Side-chain swaps in a minibinder against a Hahella DUF1566 protein

This site asks a binder to cover hydrophobic loop residues while accommodating the charges and backbone polar groups beside them. It belongs to a DUF1566 domain-containing protein from an unclassified Hahella, and the binder is a helical minibinder of 82 residues. All structures and outcomes here are predicted, and none rests on a binding measurement.

Target sequence: MLFNVNKLLFLLAFSLASGAVAAQEACSSEVTPTSQFVLKGAEAYDTKTGLIWSRCSMGLTWREGSGCVGKVKISTLEGARHFAQLQGHGWRIPTIEELYSLVRKGCSEPAINAEVFPDVQDLGEGSPYWSETQVEEVPILYYFVDFMTGDIDGHTARFPLALRLVREKDTLEN

Starting binder: MKEYDADIKKLKELIKKFGIKNADEVLEFLENFPKPKNESEKKKLMKEADKQLKKYFKGSNSREAMYIYRVLKDLIHELIFG

Structure prediction before any mutation:
């Protein structure tokens, strides 16, 4: 089997060169694992942060047995604030730190736990979601997370993005 | 003053503050940007604007240049799509 020696050397050379390439495959289901969340209907309680997330993005409606149904809506930040106010019950737009806590670092398409948040989808040029956090150096920008890449960037408040609401565990006064 | 005009004023201040390359060309491009005549032109104009903005910012790798690029892109998007 002497001609197989070349194939063996080729595999070993490929393995030796893969040290830097291994970083591109660092996606792990142990980052924000499903077991971190307690799922109750339309809501996901994140036991790591103590936050409660809506499992349905703005524009979708929870239906028992079907999950989040409808179409994801995009809105200006003002429209997002109005939507949160209409929900009441302590629902609000997340901070950038809260929103980023949902990212599965090293994963893409999507960069989020799709078992907990199965409604994240490509909206044409990624899946950008509002935060309420301004970019300090350029305060006309607000941070967003793109859940297709896990990247943070900024948009102006009148640009339309998706929205995932968050609330504190103890905000059930209505 | 409209919110769009206020954002333009802030953008000019940021360009001056950060010393962005091609600042005069970028501002002239924005000031002379054509309004779309109909719906079919909106996508074409946005695509052409993306190409021109990429040219003006080519080789500008700073965090501040990226912020200015984003603001410009959003303001042009608003001019095109309302």

The binder faces the target with helices 1 and 4. Every swap is in the binder, and each design is built on, and compared with, the best design so far.

1. The swaps are E3→R and V71→T. E3, in helix 1, forms a salt bridge with target R158, while V71, in helix 4, rests against target I140 and L141. The modelled interface deteriorates sharply. R3 puts a positive charge near R158, and T71 keeps only the I140 contact. Repulsion and poorer hydrophobic packing may both contribute.

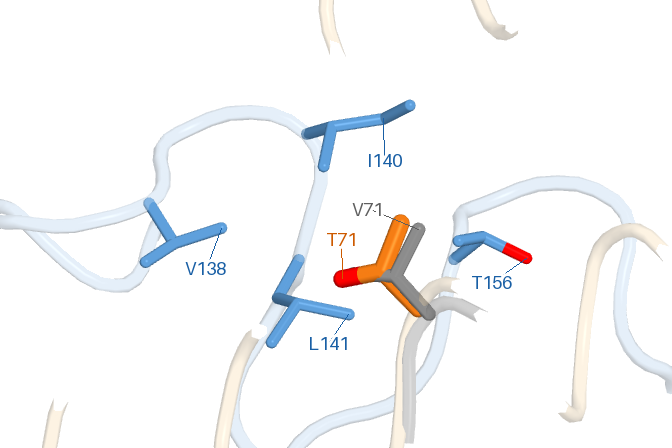
Binder V71→T near target V138, I140, L141 and T156, with the old side chain gray, the new one orange and target residues blue. These views use one predicted model apiece and draw its polar contacts as dashes; the text goes by what most predictions agree on, which may be fewer bonds.

2. L14→M changes a helix 1 contact with target V138, and V71→D replaces the valine against target I140 and L141. This design is expected to be a much weaker binder. It cannot be placed reliably on the target. The cost of burying a carboxylate among hydrophobic residues is a likely cause, although the methionine is not tested alone.

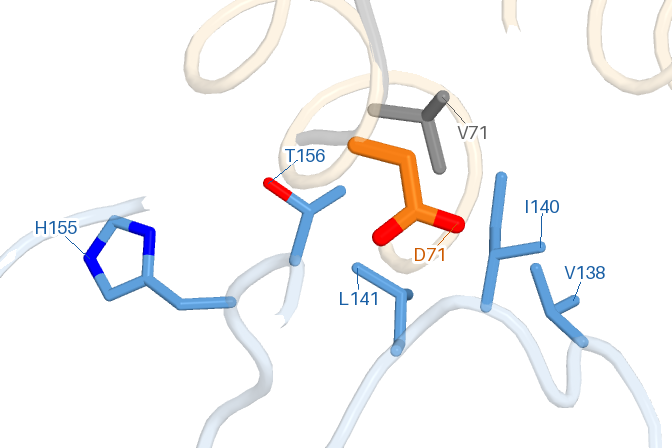
Binder V71→D, overlaid on the earlier pose, with target V138, I140, L141, H155 and T156.

3. L14→I, beside target V138, comes with D74→G in helix 4. D74 hydrogen-bonds to target H155 and T156, including the T156 backbone, and lies against F159. The modelled interface deteriorates. Both new residues only graze their partners, and a new salt bridge from binder K73 to target E125 does not compensate. Glycine has no side chain to accept those hydrogen bonds, which probably explains part of the loss.

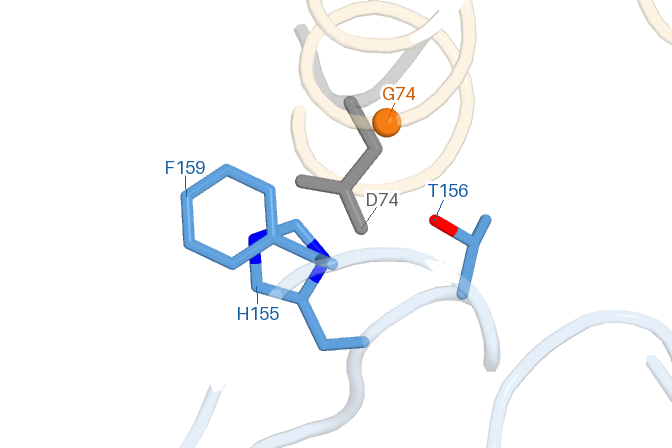
Binder D74→G with target H155, T156 and F159.

4. L75→Q and E78→D both lie near target R158, which L75 brushes and E78 holds in a salt bridge. A weaker binder is expected. D78 retains the bridge, and Q75 makes no lasting target contact, so the contacts do not readily explain the decline.

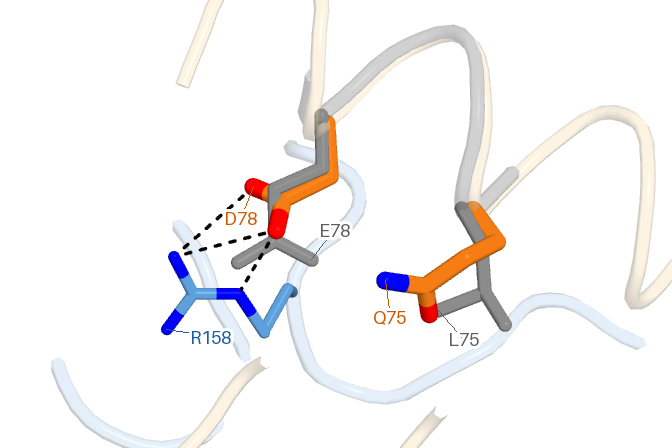
Binder E78→D and L75→Q with target R158, the old binder overlaid on the new pose.

5. Y67→M replaces a helix 4 ring that covers target V135, V138 and L141, and D74→T replaces the hydrogen-bond partner of target H155 and T156. The modelled interface deteriorates severely, leaving no dependable binding orientation. Threonine lacks the carboxylate and methionine the broad ring, so polar and hydrophobic anchoring may weaken together.

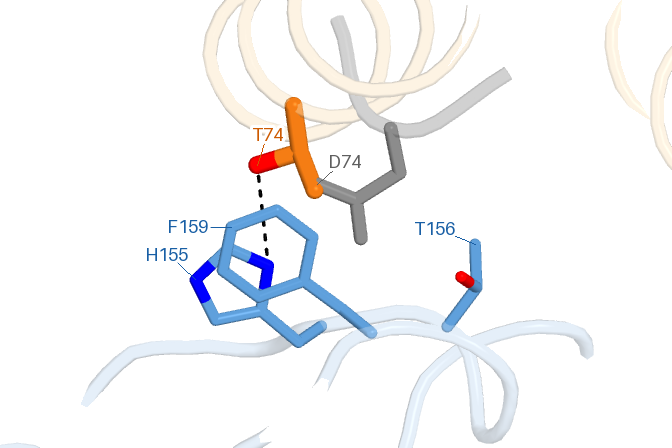
Binder D74→T with target H155, T156 and F159.

6. The single swap K73→A shortens a helix 4 lysine that has no persistent contact with the target. The modelled interface is about as good as before. The binder shifts, but A73 likewise finds no partner, suggesting that the lysine contributes little here. The starting sequence remains the best design so far.

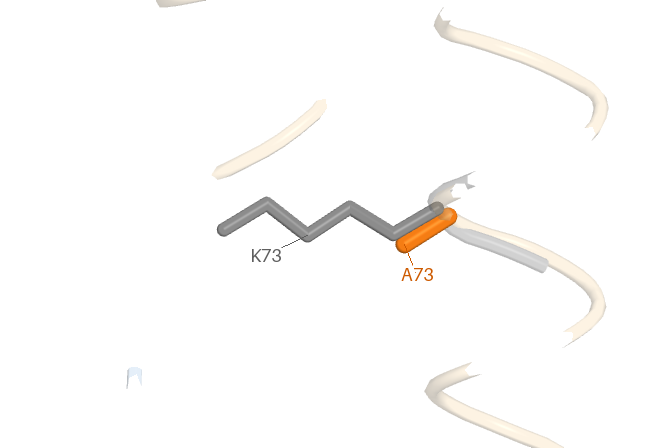
Binder K73→A, with no target residue near enough to draw.

7. Y67→I alters the contact with target V135, V138 and L141, while L75→Q replaces the leucine at the edge of target R158. The result is expected to be a weaker binder. The pose moves, I67 reaches only V138, and Q75 skims target T156 and R158. Isoleucine probably covers the patch less well, but the glutamine, also present in design 4, may share responsibility.

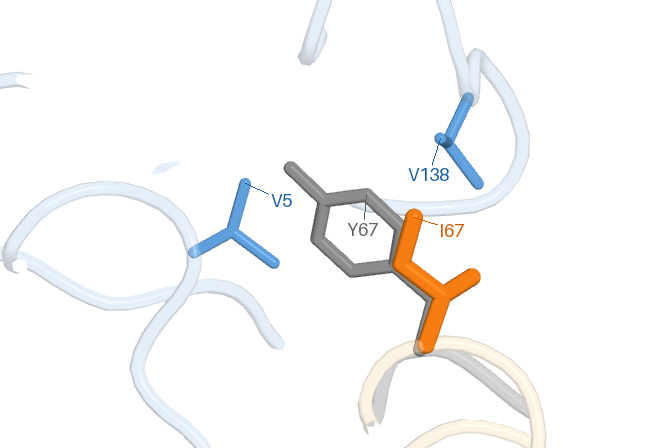
Binder Y67→I with target V5 and V138, the old binder overlaid on the new pose.

8. E3→P replaces a glutamate paired with target R158, and H77→W replaces a helix 4 histidine lying against target F159. The modelled interface improves, and both swaps are carried forward. W77 spans target F159 and P160, whereas P3 gives up the salt bridge and scarcely meets R158. The larger ring plausibly suits this nonpolar loop surface, and proline is often tolerated at the start of a helix, but neither effect is isolated.

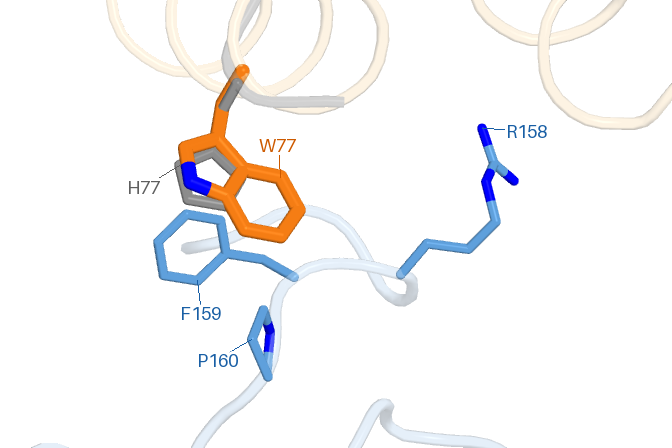
Binder H77→W with target R158, F159 and P160.

9. D7→V is paired with W77→K. D7, in helix 1, touches target I140 and forms a salt bridge with R158, while W77 covers target F159 and P160. A far weaker binder is expected, and no reliable complex emerges. The likely reason is the joint loss of a charge pair and an aromatic contact.

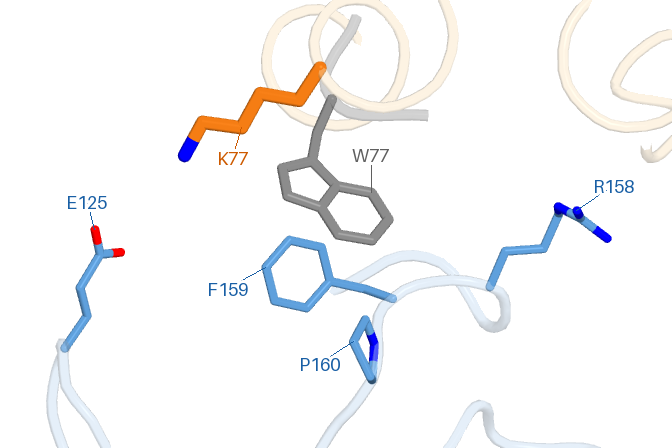
Binder W77→K with target E125, R158, F159 and P160.

10. F18→I changes a helix 1 residue that lightly touches target E137 and V138, and E78→Y changes a salt-bridge partner of target R158. The modelled interface deteriorates greatly. I18 has no stable contact, and Y78 trades the bridge for hydrogen bonds to target T156 and the F159 backbone. Binder R70 also loses its hold on target G154 and H155, suggesting that the disturbance spreads along helix 4.

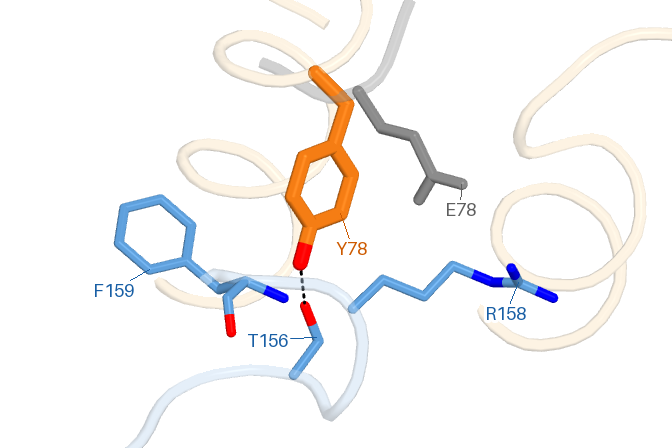
Binder E78→Y with target T156, R158 and F159.

11. D7→Y replaces the aspartate at target I140 and R158, and Y67→W enlarges the ring over target V135, V138 and L141. This combination is expected to be a weaker binder. In a shifted pose, W67 additionally reaches target Y143, D153 and G154, while Y7 lies against I140 and T156. The added contact may fail to repay the lost salt bridge to R158.

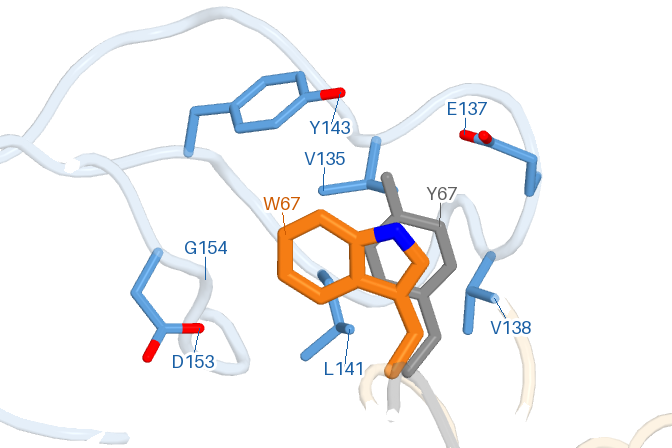
Binder Y67→W with target V135, E137, V138, L141, Y143, D153 and G154, the old binder overlaid on the new pose.

12. D74→E lengthens the acid bonded to target H155 and T156, and E78→A removes one paired with target R158. The modelled interface deteriorates steeply, and the binder's placement becomes uncertain. Position 74 may need aspartate's particular reach as well as its charge, consistent with designs 3 and 5, though each test includes a second swap.

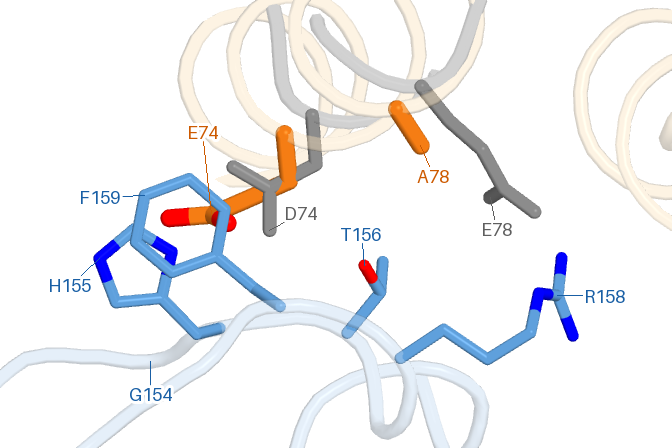
Binder D74→E and E78→A, overlaid on the earlier pose, with target G154, H155, T156, R158 and F159.

13. D7→V, at target I140 and R158, now accompanies F18→M, on the fringe of target E137 and V138. The design is expected to be a much weaker binder. Neither new residue keeps a target contact, and binder R70 loses target L141 and its hydrogen bond to the G154 backbone. Together with designs 9 and 11, this suggests that the D7 salt bridge helps position the binder.

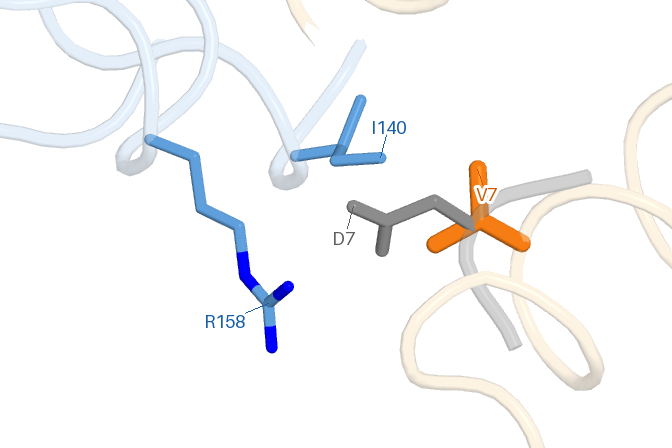
Binder D7→V with target I140 and R158.

14. M46→F, in helix 3, and M66→K, in helix 4, replace methionines that make no sustained target contact. A stronger binder is expected, and this becomes the best design so far. Neither new side chain engages the target, but binder F18 settles against target V138 and binder R63 gains a hydrogen bond to target Y143. The effect appears indirect, perhaps through helix packing, and cannot be assigned to either swap.

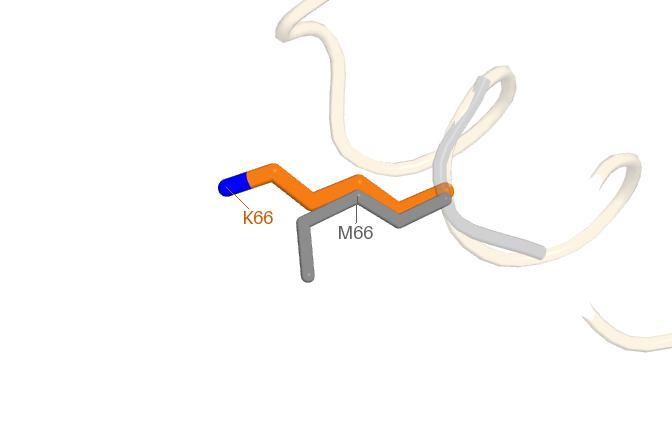
Binder M66→K, with no target residue within drawing range.

15. L72→F alone enlarges a helix 4 residue with no regular partner on the target. The modelled interface improves, and the swap is kept. F72 also stays off the target, yet binder L14 now meets target I140 and binder I68 meets target V138. The ring may adjust the binder's internal packing so that helices 1 and 4 fit the hydrophobic loop more closely.

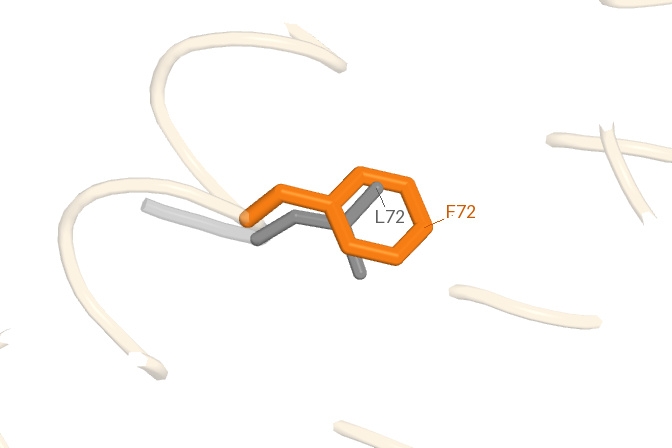
Binder L72→F, with no target residue close enough to show.

16. I68→L changes a contact with target V138. R70→P replaces an arginine that lies along target L141, G154 and H155, pairs with D153 and hydrogen-bonds to the G154 backbone. The modelled interface deteriorates markedly. L68 loses its contact, P70 only grazes L141 and G154, and binder P3, L14 and Y67 also lose contacts. Proline cannot reproduce arginine's polar interactions and probably distorts helix 4, although the leucine may contribute.

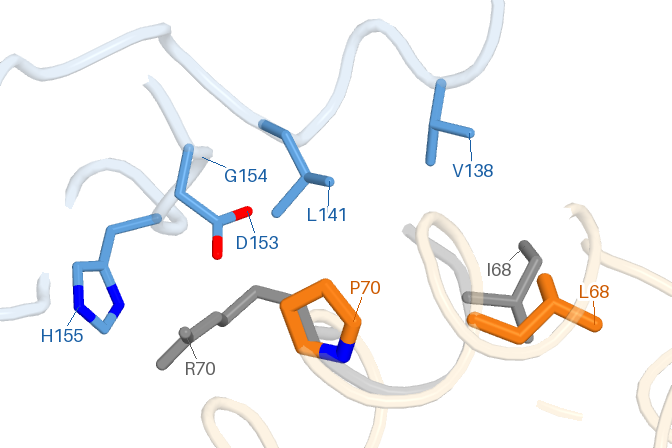
Binder R70→P and I68→L with target V138, L141, D153, G154 and H155.

Design 15 is the best overall and is expected to be a much stronger binder than the start, with a confidently modelled interface. It carries E3→P, M46→F, M66→K, L72→F and H77→W.

Final binder: MKPYDADIKKLKELIKKFGIKNADEVLEFLENFPKPKNESEKKKLFKEADKQLKKYFKGSNSREAKYIYRVFKDLIWELIFG

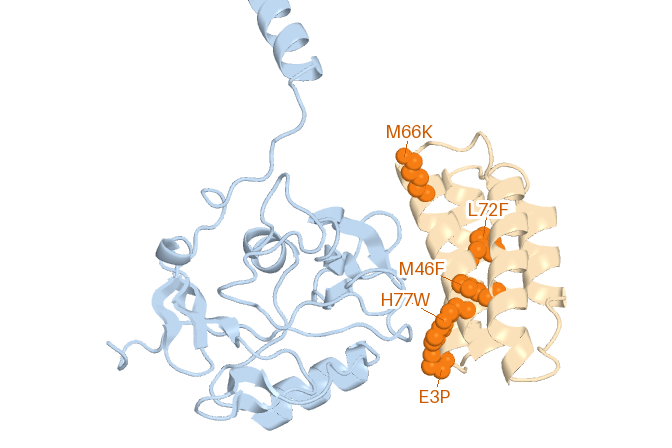
The final complex, with the target pale blue, the binder pale orange and side chains that differ from the start as orange spheres.

The predictions favor a binder whose helix 4 presents a polar center flanked by hydrophobic side chains. At the center, binder R70 pairs with target D153 and the strand backbone at G154, and binder D74 hydrogen-bonds to target H155 and T156. On one flank, binder Y67, I68 and V71, joined by L14, cover target V135, V138, I140 and L141. On the other, a large aromatic at binder position 77 covers target F159 and P160, while acids at binder positions 7 and 78 pair with target R158. Positions away from the target also matter, as the predicted gain from binder F72 shows.

Because most swaps come in pairs, the cautions are less certain for any one position. Designs are predicted to fare worse with polar residues at binder position 71, replacements for D74 or Y67, proline at 70, lysine at 77, or the loss of the acid at 7 or 78. Extra contact area is not favored where it comes at the expense of those salt bridges.